Designing an antibody Fv against a Cardiobacterium PepSY domain-containing protein

A proline in a loop of the target, a PepSY domain-containing protein from Cardiobacterium, meets phenylalanines from both chains of the starting antibody. Nearby strands present a mix of hydrophobic and charged side chains.

Target sequence: MQKILLTALFAASFSAVAAPVNSEDAAFAAALAALEKHKLTSLKTECLFFDAAEEGDNYQINVHEKHDATCGGDPNTAPRLFTLTVAKADGKVSVDDPVSGETRVLE

Starting Fv: VH: EVQLVESGAEVKKPGSSVKVSCKASGYSITSHLMHWVRQAPGQGLEWMGGIFLLFDKAYYAQKFQGRVTITADESTSTAYMELSSLRSEDTAVYYCARDHDGGGDGMDVWGQGTTVTVSS VL: QSALTQPASVSGSLGQSVTISCTGTSSDVGRGSYVSWYQQHPGKAPNLMIYETYRAFGVSNRFSGSKSGNTASLTISGLQAEDEADYYCSSFAPGSDPVFGGGTKLTVL

The predicted pose of the binder on its target:
């Protein structure tokens, strides 16, 4: 009785089931997690800002340099560094290889 | 502070190989494409190839395919470029350069350059 | 082989503005390629000035980049003696190797 309940909770805790992403906020969270996990930039997070666009089966999360007195750069500009694609179906995050142009899933 | 520090100057005989190292500090070399660019005396810049550890992938300019091997060691934060079958026209300064961030849109940090002289 | 054409030299007097051009094919400059500009003083590594049309960190607002059709341009206003250097454009697009222009020597008169 208690073992069955603990086993179910433990199994649910270790499930590798991909979770759908159904909002810009959820897509941003997935993109930020991937960005931090894979160290996609040397800039600190406080020197980044993000925008999101929904596009078909995906969210597109644009990552920009934040320019100000603390972060440096021209404060009238905010260059896009790269774009992360978040799949709605399973929350997988991908980025384009800058040389080949192939889309690569970030594990 | 982000820095790239290259190995010292080399004098080589034709037919031999050279391996230039590039030690990165202040950032993770996994997250940025690392380029190799050379410059012969009095000449312009020439892209040789690069490595992007995020994708575990090396890239080579067609002109150098078969003669250049580009590798990196994340544990020592060091990239390497090896050029084989050296000729006198390979005399140049060899630079490593970090791509800006993930997009291939500019080389924002450069090593100081490694002079390789190939003399017979 | 470089696919990007730059003038071999450009000159201007102190305080003037100069523009250095970088012309490629539609696949080099005009098809969503990323163009960057580098300054190189004698005996030094290149220094990134412009990526796309944005100034790199620490670069004076006297430097600006633009792109129209198959031509990218670097404009330097208020020329100073230290602007005398070689300038290279570079083009990088997904599916193609990065390429550099042949370089432009800027002489400040």
């Amino acid at each position: 009785m208690q073992k069955i309940l603990l086993t179910a909770l433990f199994a649910a805790s270790f499930s590798a089931v991909a979770a759908p992403v159904n909002s810009e906020d959820a897509a941003f969270a997935a993109a930020l997690a991937a960005l931090e996990k894979h160290k996609l930039t040397s800039l600190k997070t406080e020197c980044l800002f993000f925008d999101a666009a929904e596009e078909g089966d995906n969210y597109q999360i644009n990552v920009h340099e934040k320019h100000d007195a603390t972060c440096g750069g021209d404060p009238n500009t905010a260059p896009r560094l790269f774009t992360l694609t978040v799949a709605k179906a399973d929350g997988k995050v991908s980025v384009d290889d800058p040389v080949s142009g192939e889309t690569r899933v970030l594990e | 502070e982000v820095q790239l520090v290259e190995s010292g100057a080399e004098v080589k005989k034709p037919g031999s190989s050279v391996k230039v190292s590039c030690k990165a500090s202040g950032y993770s070399i996994t997250s940025h494409l690392m380029h190799w660019v050379r410059q012969a005396p009095g000449q312009g810049l020439e892209w040789m190839g690069g490595i992007f550890l995020l994708f575990d992938k090396a890239y080579y300019a067609q002109k150098f395919q078969g003669r250049v091997t580009i590798t990196a060691d994340e544990s020592t934060s060091t990239a390497y470029m090896e050029l084989s079958s050296l000729r006198s026209e390979d005399t140049a300064v060899y630079y490593c350069a970090r791509d800006h961030d993930g997009g291939g849109d500019g080389m924002d940090v450069w090593g100081q350059g490694t002079t390789v002289t190939v003399s017979s | 082989q470089s696919a990007l054409t730059q003038p071999a030299s450009v000159s201007g007097s102190l305080g003037q503005s100069v523009t250095i051009s970088c012309t490629g094919t539609s696949s080099d400059v005009g098809r969503g390629s990323y163009v960057s500009w580098y300054q190189q003083h004698p005996g030094k590594a290149p220094n990134l000035m412009i990526y796309e049309t944005y100034r790199a960190f620490g670069v004076s607002n006297r430097f600006s980049g633009s792109k129209s059709g198959n031509t990218a341009s670097l404009t330097i206003s208020g020329l100073q003696a230290e602007d005398e250097a070689d300038y290279y454009c570079s083009s990088f697009a997904p599916g193609s190797d990065p390429v550099f222009g042949g370089g432009t020597k800027l002489t400040v008169l």

All structures and binding effects here are computed, and would take experiments to confirm. Binder residues are marked VH or VL and numbered sequentially along each chain. Each round modifies the running best, initially the starting Fv, and substitutions carry forward only where stated.

Round 1. What does VH Y59L/D101H do?

Prediction: Affinity is lower. VH Y59 in CDR-H2 normally hydrogen-bonds to target D97 and lies against V99, while VH D101 in CDR-H3 touches target L81. The variant cannot be placed reliably. Leucine lacks the tyrosine hydroxyl, which may matter, but either substitution could be responsible.

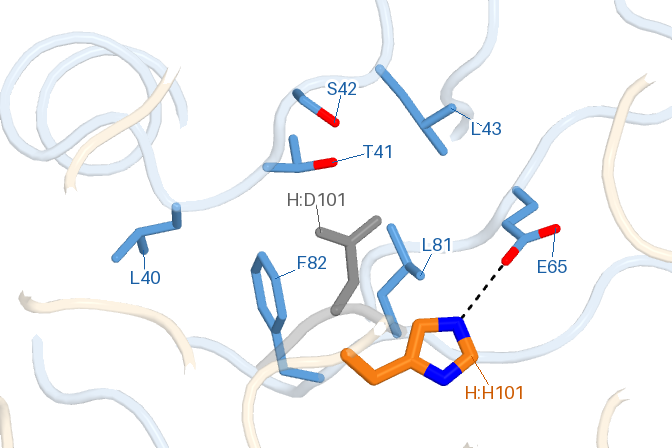
VH D101H near target E65, L81 and F82, with the old side chain gray, the new one orange and target residues blue. In every panel, a dashed line is a polar contact in that particular model; the text goes by what most predictions agree on, which may be fewer bonds.

Round 2. How does VH S28T/G102F fare?

Prediction: Affinity is higher, and this becomes the running best. The glycine at VH 102 hardly reaches the target, whereas phenylalanine rests against target L40, F82 and V95. In CDR-H1, VH T28 makes firmer contact with target K39. Covering the hydrophobic patch plausibly helps, although the two contributions are not separated.

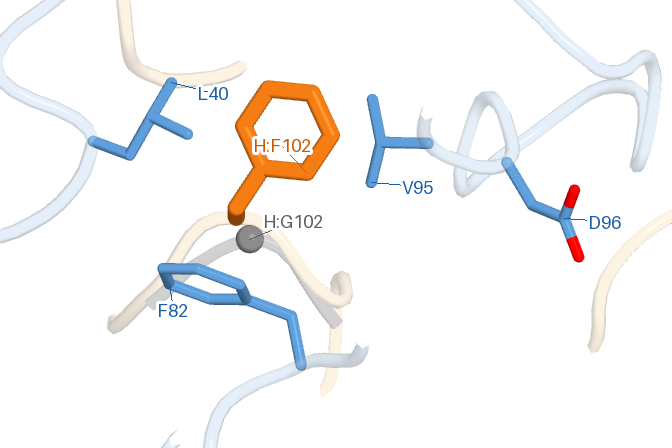
VH G102F with target L40, F82, V95 and D96.

Round 3. What follows from VH S31Y with VL Y54L?

Prediction: Affinity is much lower, and no dependable binding mode emerges. In the running best, VH S31 hydrogen-bonds to the backbone of target H38, and VL Y54 lies on target T77 and P79. A bulky ring may not fit in the serine's place, and leucine may replace the flat tyrosine poorly.

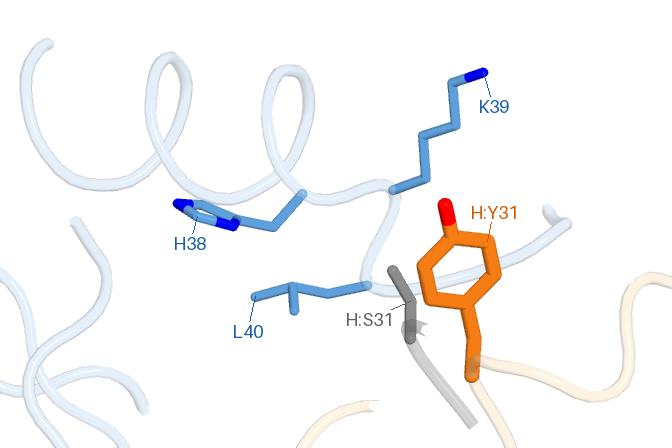
VH S31Y beside target H38, K39 and L40.

Round 4. What is the effect of VH L33I?

Prediction: Affinity is essentially unchanged. This CDR-H1 side chain trades target V99 for P98. VH H32 gains a hydrogen bond to target S42 as VH S31 loses its bond to target H38, so the exchanges may cancel.

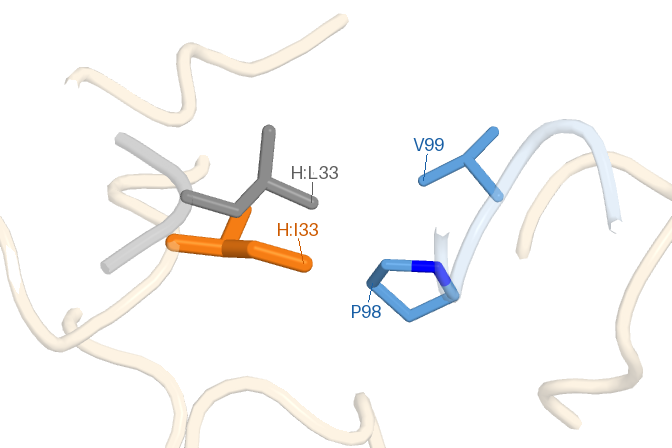
VH L33I with target P98 and V99.

Round 5. How does VH F102E/G103N compare?

Prediction: The pair gives far lower affinity and leaves the complex uncertain. Glutamate would bring a charge to target L40, F82 and V95, where shedding its water should be costly. Asparagine also adds bulk where VH G103 only grazes the target, so the blame may be shared.

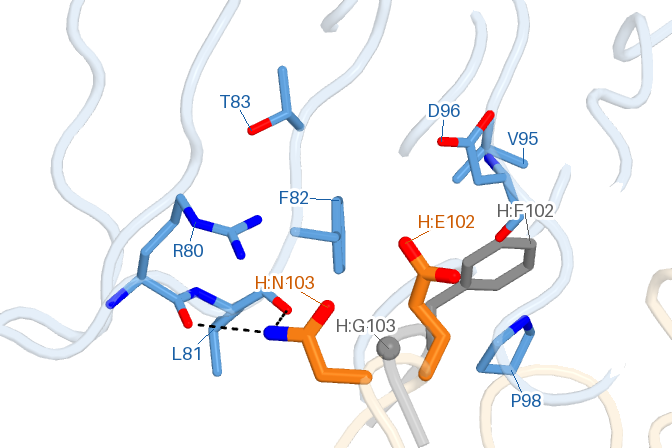
VH F102E/G103N near target L81, F82, V95 and P98.

Round 6. What happens with VH F102M and VL F57P?

Prediction: Affinity stays about level. Methionine keeps contact with target F82 and V95 but not L40, suggesting that a flexible hydrophobic chain can stand in for the ring. In CDR-L2, proline gives up the contact of VL F57 with target E65, with no evident net cost.

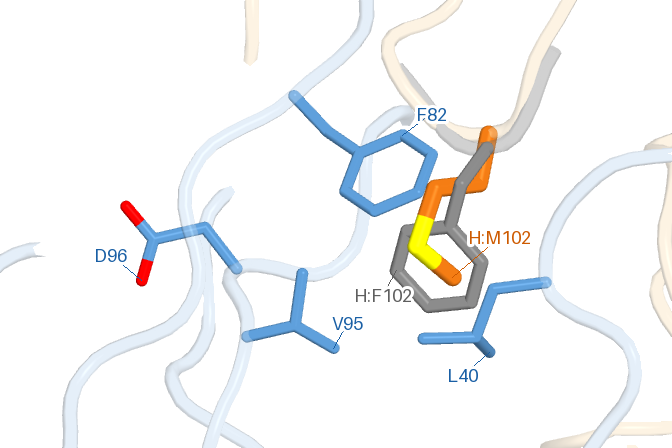
VH F102M with target L40, F82 and V95.

Round 7. Where does VH L54Y with VL Y54I lead?

Prediction: Affinity is lower. The new VH tyrosine adds hydrogen bonds to target H38 and the E107 backbone, while VL I54 leaves target T77 and P79 for H67. The binder shifts, and VH T28 and S31 lose contacts along target H38 to L40. The new bonds apparently do not repay that disruption.

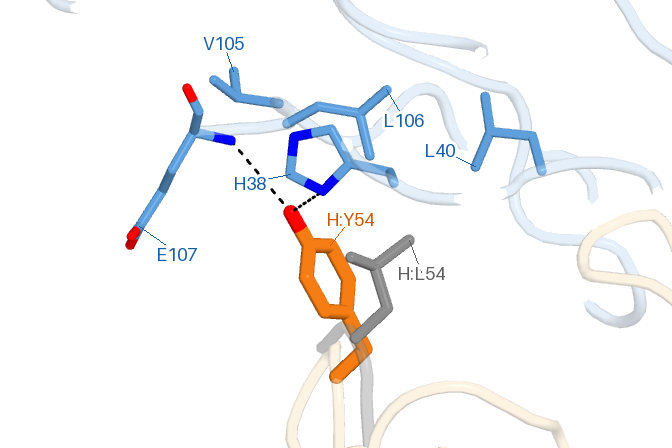
VH L54Y among target H38, L106 and E107.

Round 8. What about VH D101I with VL A93M?

Prediction: This variant has lower affinity. Isoleucine extends the aspartate's contact with target L81 to T41 and F82, while VL 93 remains at the fringe near target V99. The contacts do not explain the loss, and added packing alone is evidently no guarantee.

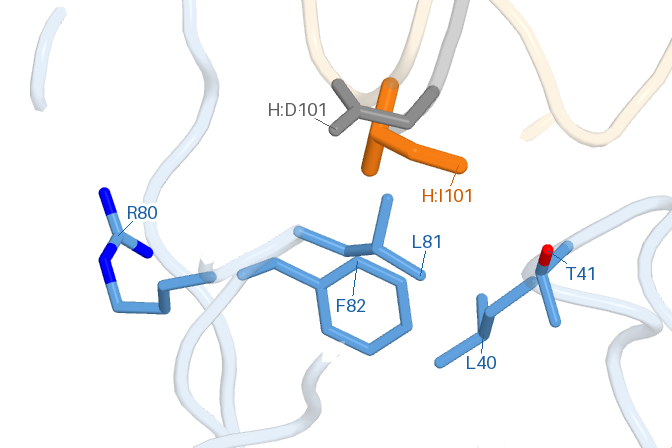
VH D101I with target T41, L81 and F82.

Round 9. What does VL F92G do?

Prediction: Affinity hardly moves. The CDR-L3 phenylalanine rests on target P98 and V99, and glycine keeps no lasting contact. The ring therefore seems to contribute little overall, despite its place in the interface.

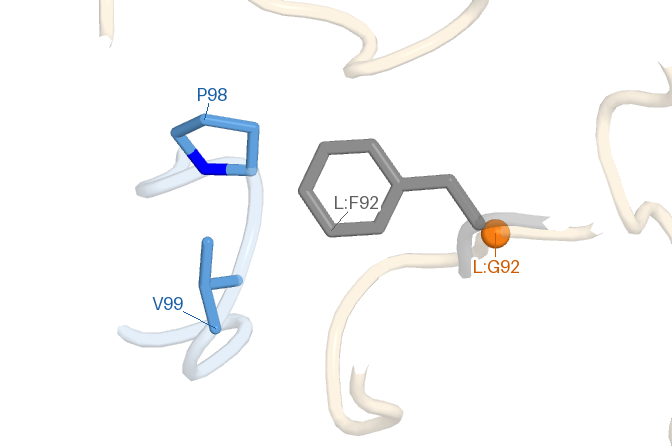
VL F92G beside target P98 and V99.

Round 10. How does VH L33I/F102S fare?

Prediction: Affinity is far lower, with no trustworthy arrangement of the partners. Because VH L33I alone is neutral in round 4, VH F102S is the likely cause. Serine is presumably too small and polar to cover target L40, F82 and V95.

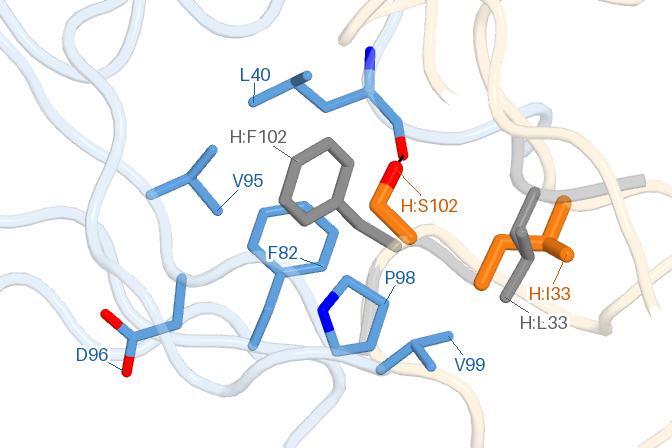
VH L33I/F102S with target L40, F82, V95 and V99.

Round 11. What results from VH F55A/G103Y?

Prediction: Affinity is much lower, and the binder's position is unresolved. Alanine removes the CDR-H2 ring that lies against target V95, D97 and R104. Tyrosine at VH 103 may also crowd target L81, F82 and P98. Either could account for the drop.

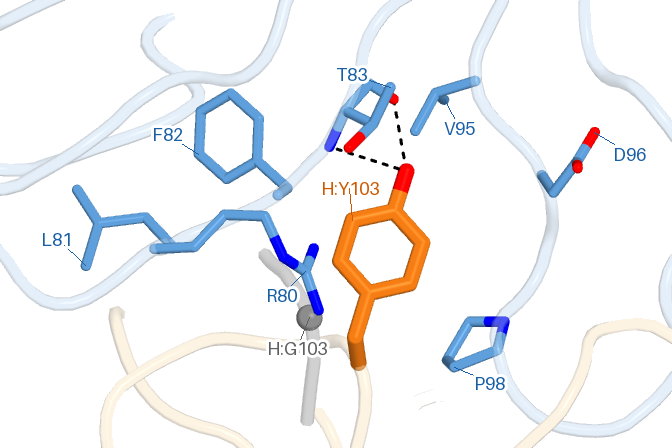
VH G103Y near target L81, F82 and P98.

Round 12. How does VH F102Y compare?

Prediction: Affinity is about the same. Tyrosine retains the contacts with target L40, F82 and V95, reaches D96 and P98, and hydrogen-bonds to the D96 backbone. That bond may only just repay the cost of taking the hydroxyl out of water.

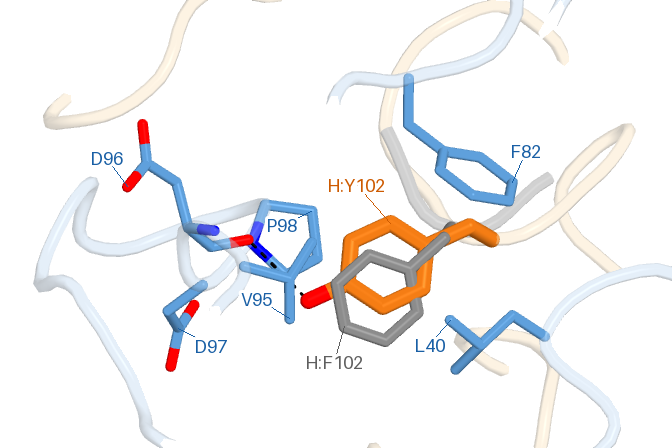
VH F102Y with target L40, F82, V95 and D96.

Round 13. What is the effect of VH H100Y/G103S?

Prediction: The pair yields higher affinity and joins the running best. VH Y100 preserves the histidine's hydrogen bond to target E65 and adds packing against E65 and L81. VH S103 bonds to the backbone of target L81, which glycine merely brushes. Both plausibly improve the fit of CDR-H3, though neither is tested alone and neighboring contacts also rearrange.

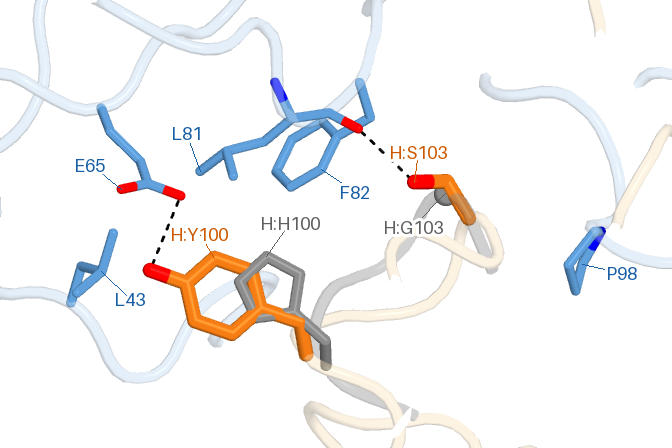
VH H100Y/G103S with target E65, L81 and F82.

Round 14. What happens with VH F55H/Y59L?

Prediction: Affinity is far lower, and no convincing complex forms in the model. Histidine is smaller and more polar than the phenylalanine spanning target V95, D97, P98 and R104. Leucine cannot supply the hydrogen bond from VH Y59 to target D97. Both positions feature in earlier losses, but always alongside another substitution.

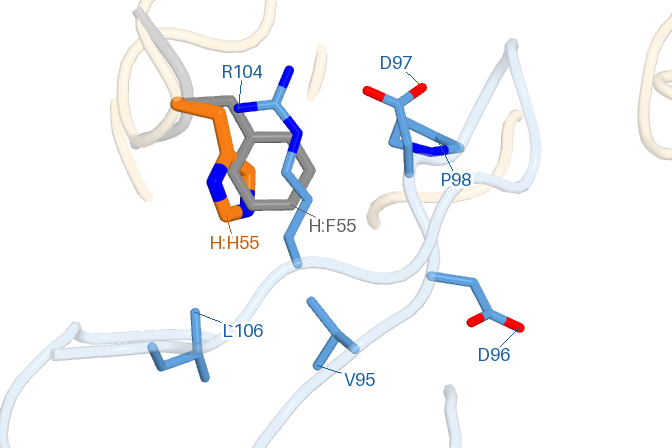
VH F55H, laid onto the earlier design's pose, with target V95, D97, P98 and R104.

Round 15. What follows from VH F52Y with VL R55K?

Prediction: Affinity is lower. Tyrosine touches target P98 as phenylalanine does, though VH L33 loses its contact there. Lysine keeps the positive charge of VL R55 but not its salt bridge to target D74. Arginine's reach and forked tip may be needed, although the added hydroxyl could also hurt.

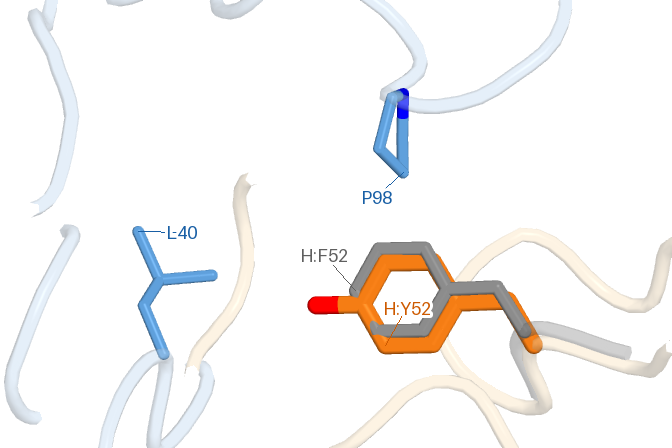
VH F52Y with target L40 and P98.

Round 16. What does VH F52S do?

Prediction: Affinity is higher, and the serine is carried forward. The ring's contact with target P98 disappears, and serine makes no persistent contact of its own. However, VH L54 moves from target H38 to L40, and VL G95 forms a backbone hydrogen bond with target P98. A smaller residue may let the surrounding loops settle better.

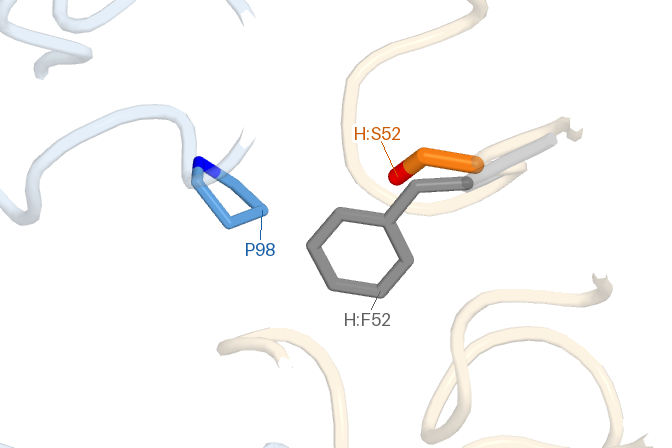
VH F52S beside target P98.

Round 17. How does VH S103N with VL F57S fare?

Prediction: Affinity comes out lower. Asparagine keeps the bond to the target L81 backbone and adds contact with F82, while VL 57 has no stable contact before or after. The backbone bond of VL G95 moves from target P98 to V99. Crowding at VH 103 is possible, but the contacts offer no clear cause.

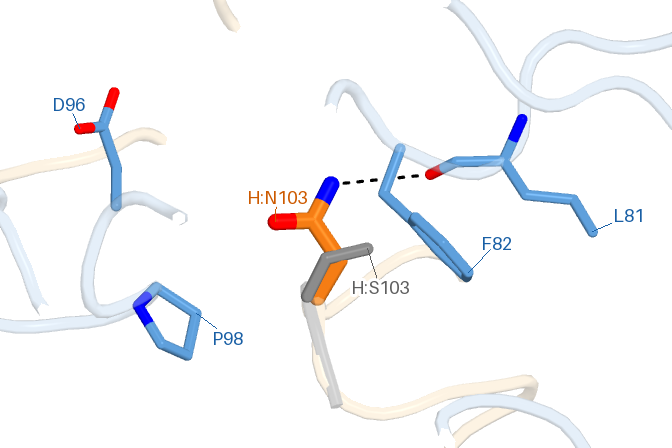
VH S103N with target L81, F82 and P98.

Round 18. What is the effect of VL D97E?

Prediction: Affinity shows no real change. Either acidic side chain only skims target V99. Some contacts reshuffle elsewhere, but a longer chain of the same charge seems to matter little at this edge.

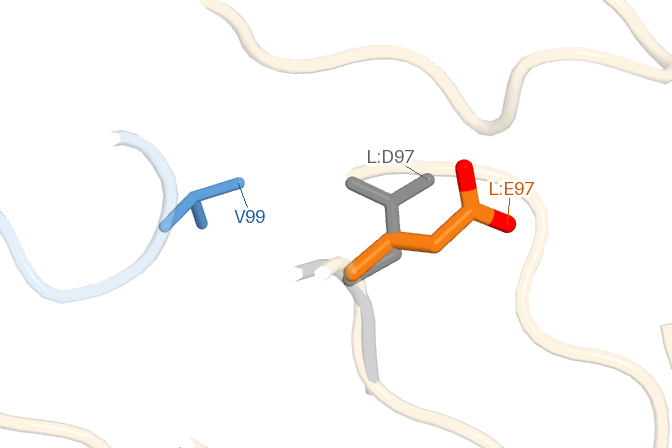
VL D97E beside target V99.

The overall best is the design from round 16, carrying VH S28T/F52S/H100Y/G102F/G103S with VL unchanged. Its modelled interface is confident, and its predicted affinity is much higher than that of the starting Fv.

Final Fv: VH: EVQLVESGAEVKKPGSSVKVSCKASGYTITSHLMHWVRQAPGQGLEWMGGISLLFDKAYYAQKFQGRVTITADESTSTAYMELSSLRSEDTAVYYCARDYDFSGDGMDVWGQGTTVTVSS VL: QSALTQPASVSGSLGQSVTISCTGTSSDVGRGSYVSWYQQHPGKAPNLMIYETYRAFGVSNRFSGSKSGNTASLTISGLQAEDEADYYCSSFAPGSDPVFGGGTKLTVL

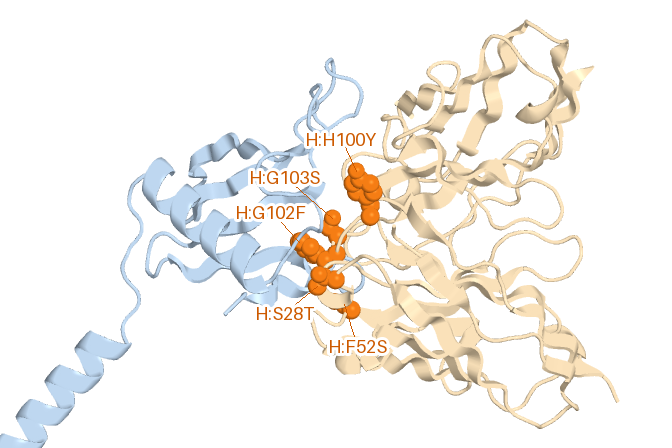
The whole final complex, with the target pale blue, the binder pale orange and side chains that differ from the start as orange spheres.

Against this target, the predictions favor a large, mostly hydrophobic side chain at VH 102 for the patch formed by target L40, F82 and V95. Phenylalanine, tyrosine and apparently methionine serve, whereas variants with serine or glutamate fare badly. They also favor tyrosine at VH 100 together with serine at VH 103, bonding to target E65 and the L81 backbone. Larger residues at VH 103 appear only in losing pairs.

In CDR-H2, the predictions favor a small serine at VH 52. On the less direct evidence of paired substitutions, they support keeping aromatic VH F55 and Y59 along target V95 to V99, VL Y54 on target T77 and P79, and VL R55 opposite target D74. Similar evidence argues against enlarging VH S31 or L54, or replacing VH D101. VL 92 and VL 97 tolerate the substitutions tried. Above all, the predictions favor covering the hydrophobic patch while keeping nearby residues small enough for the loops to fit.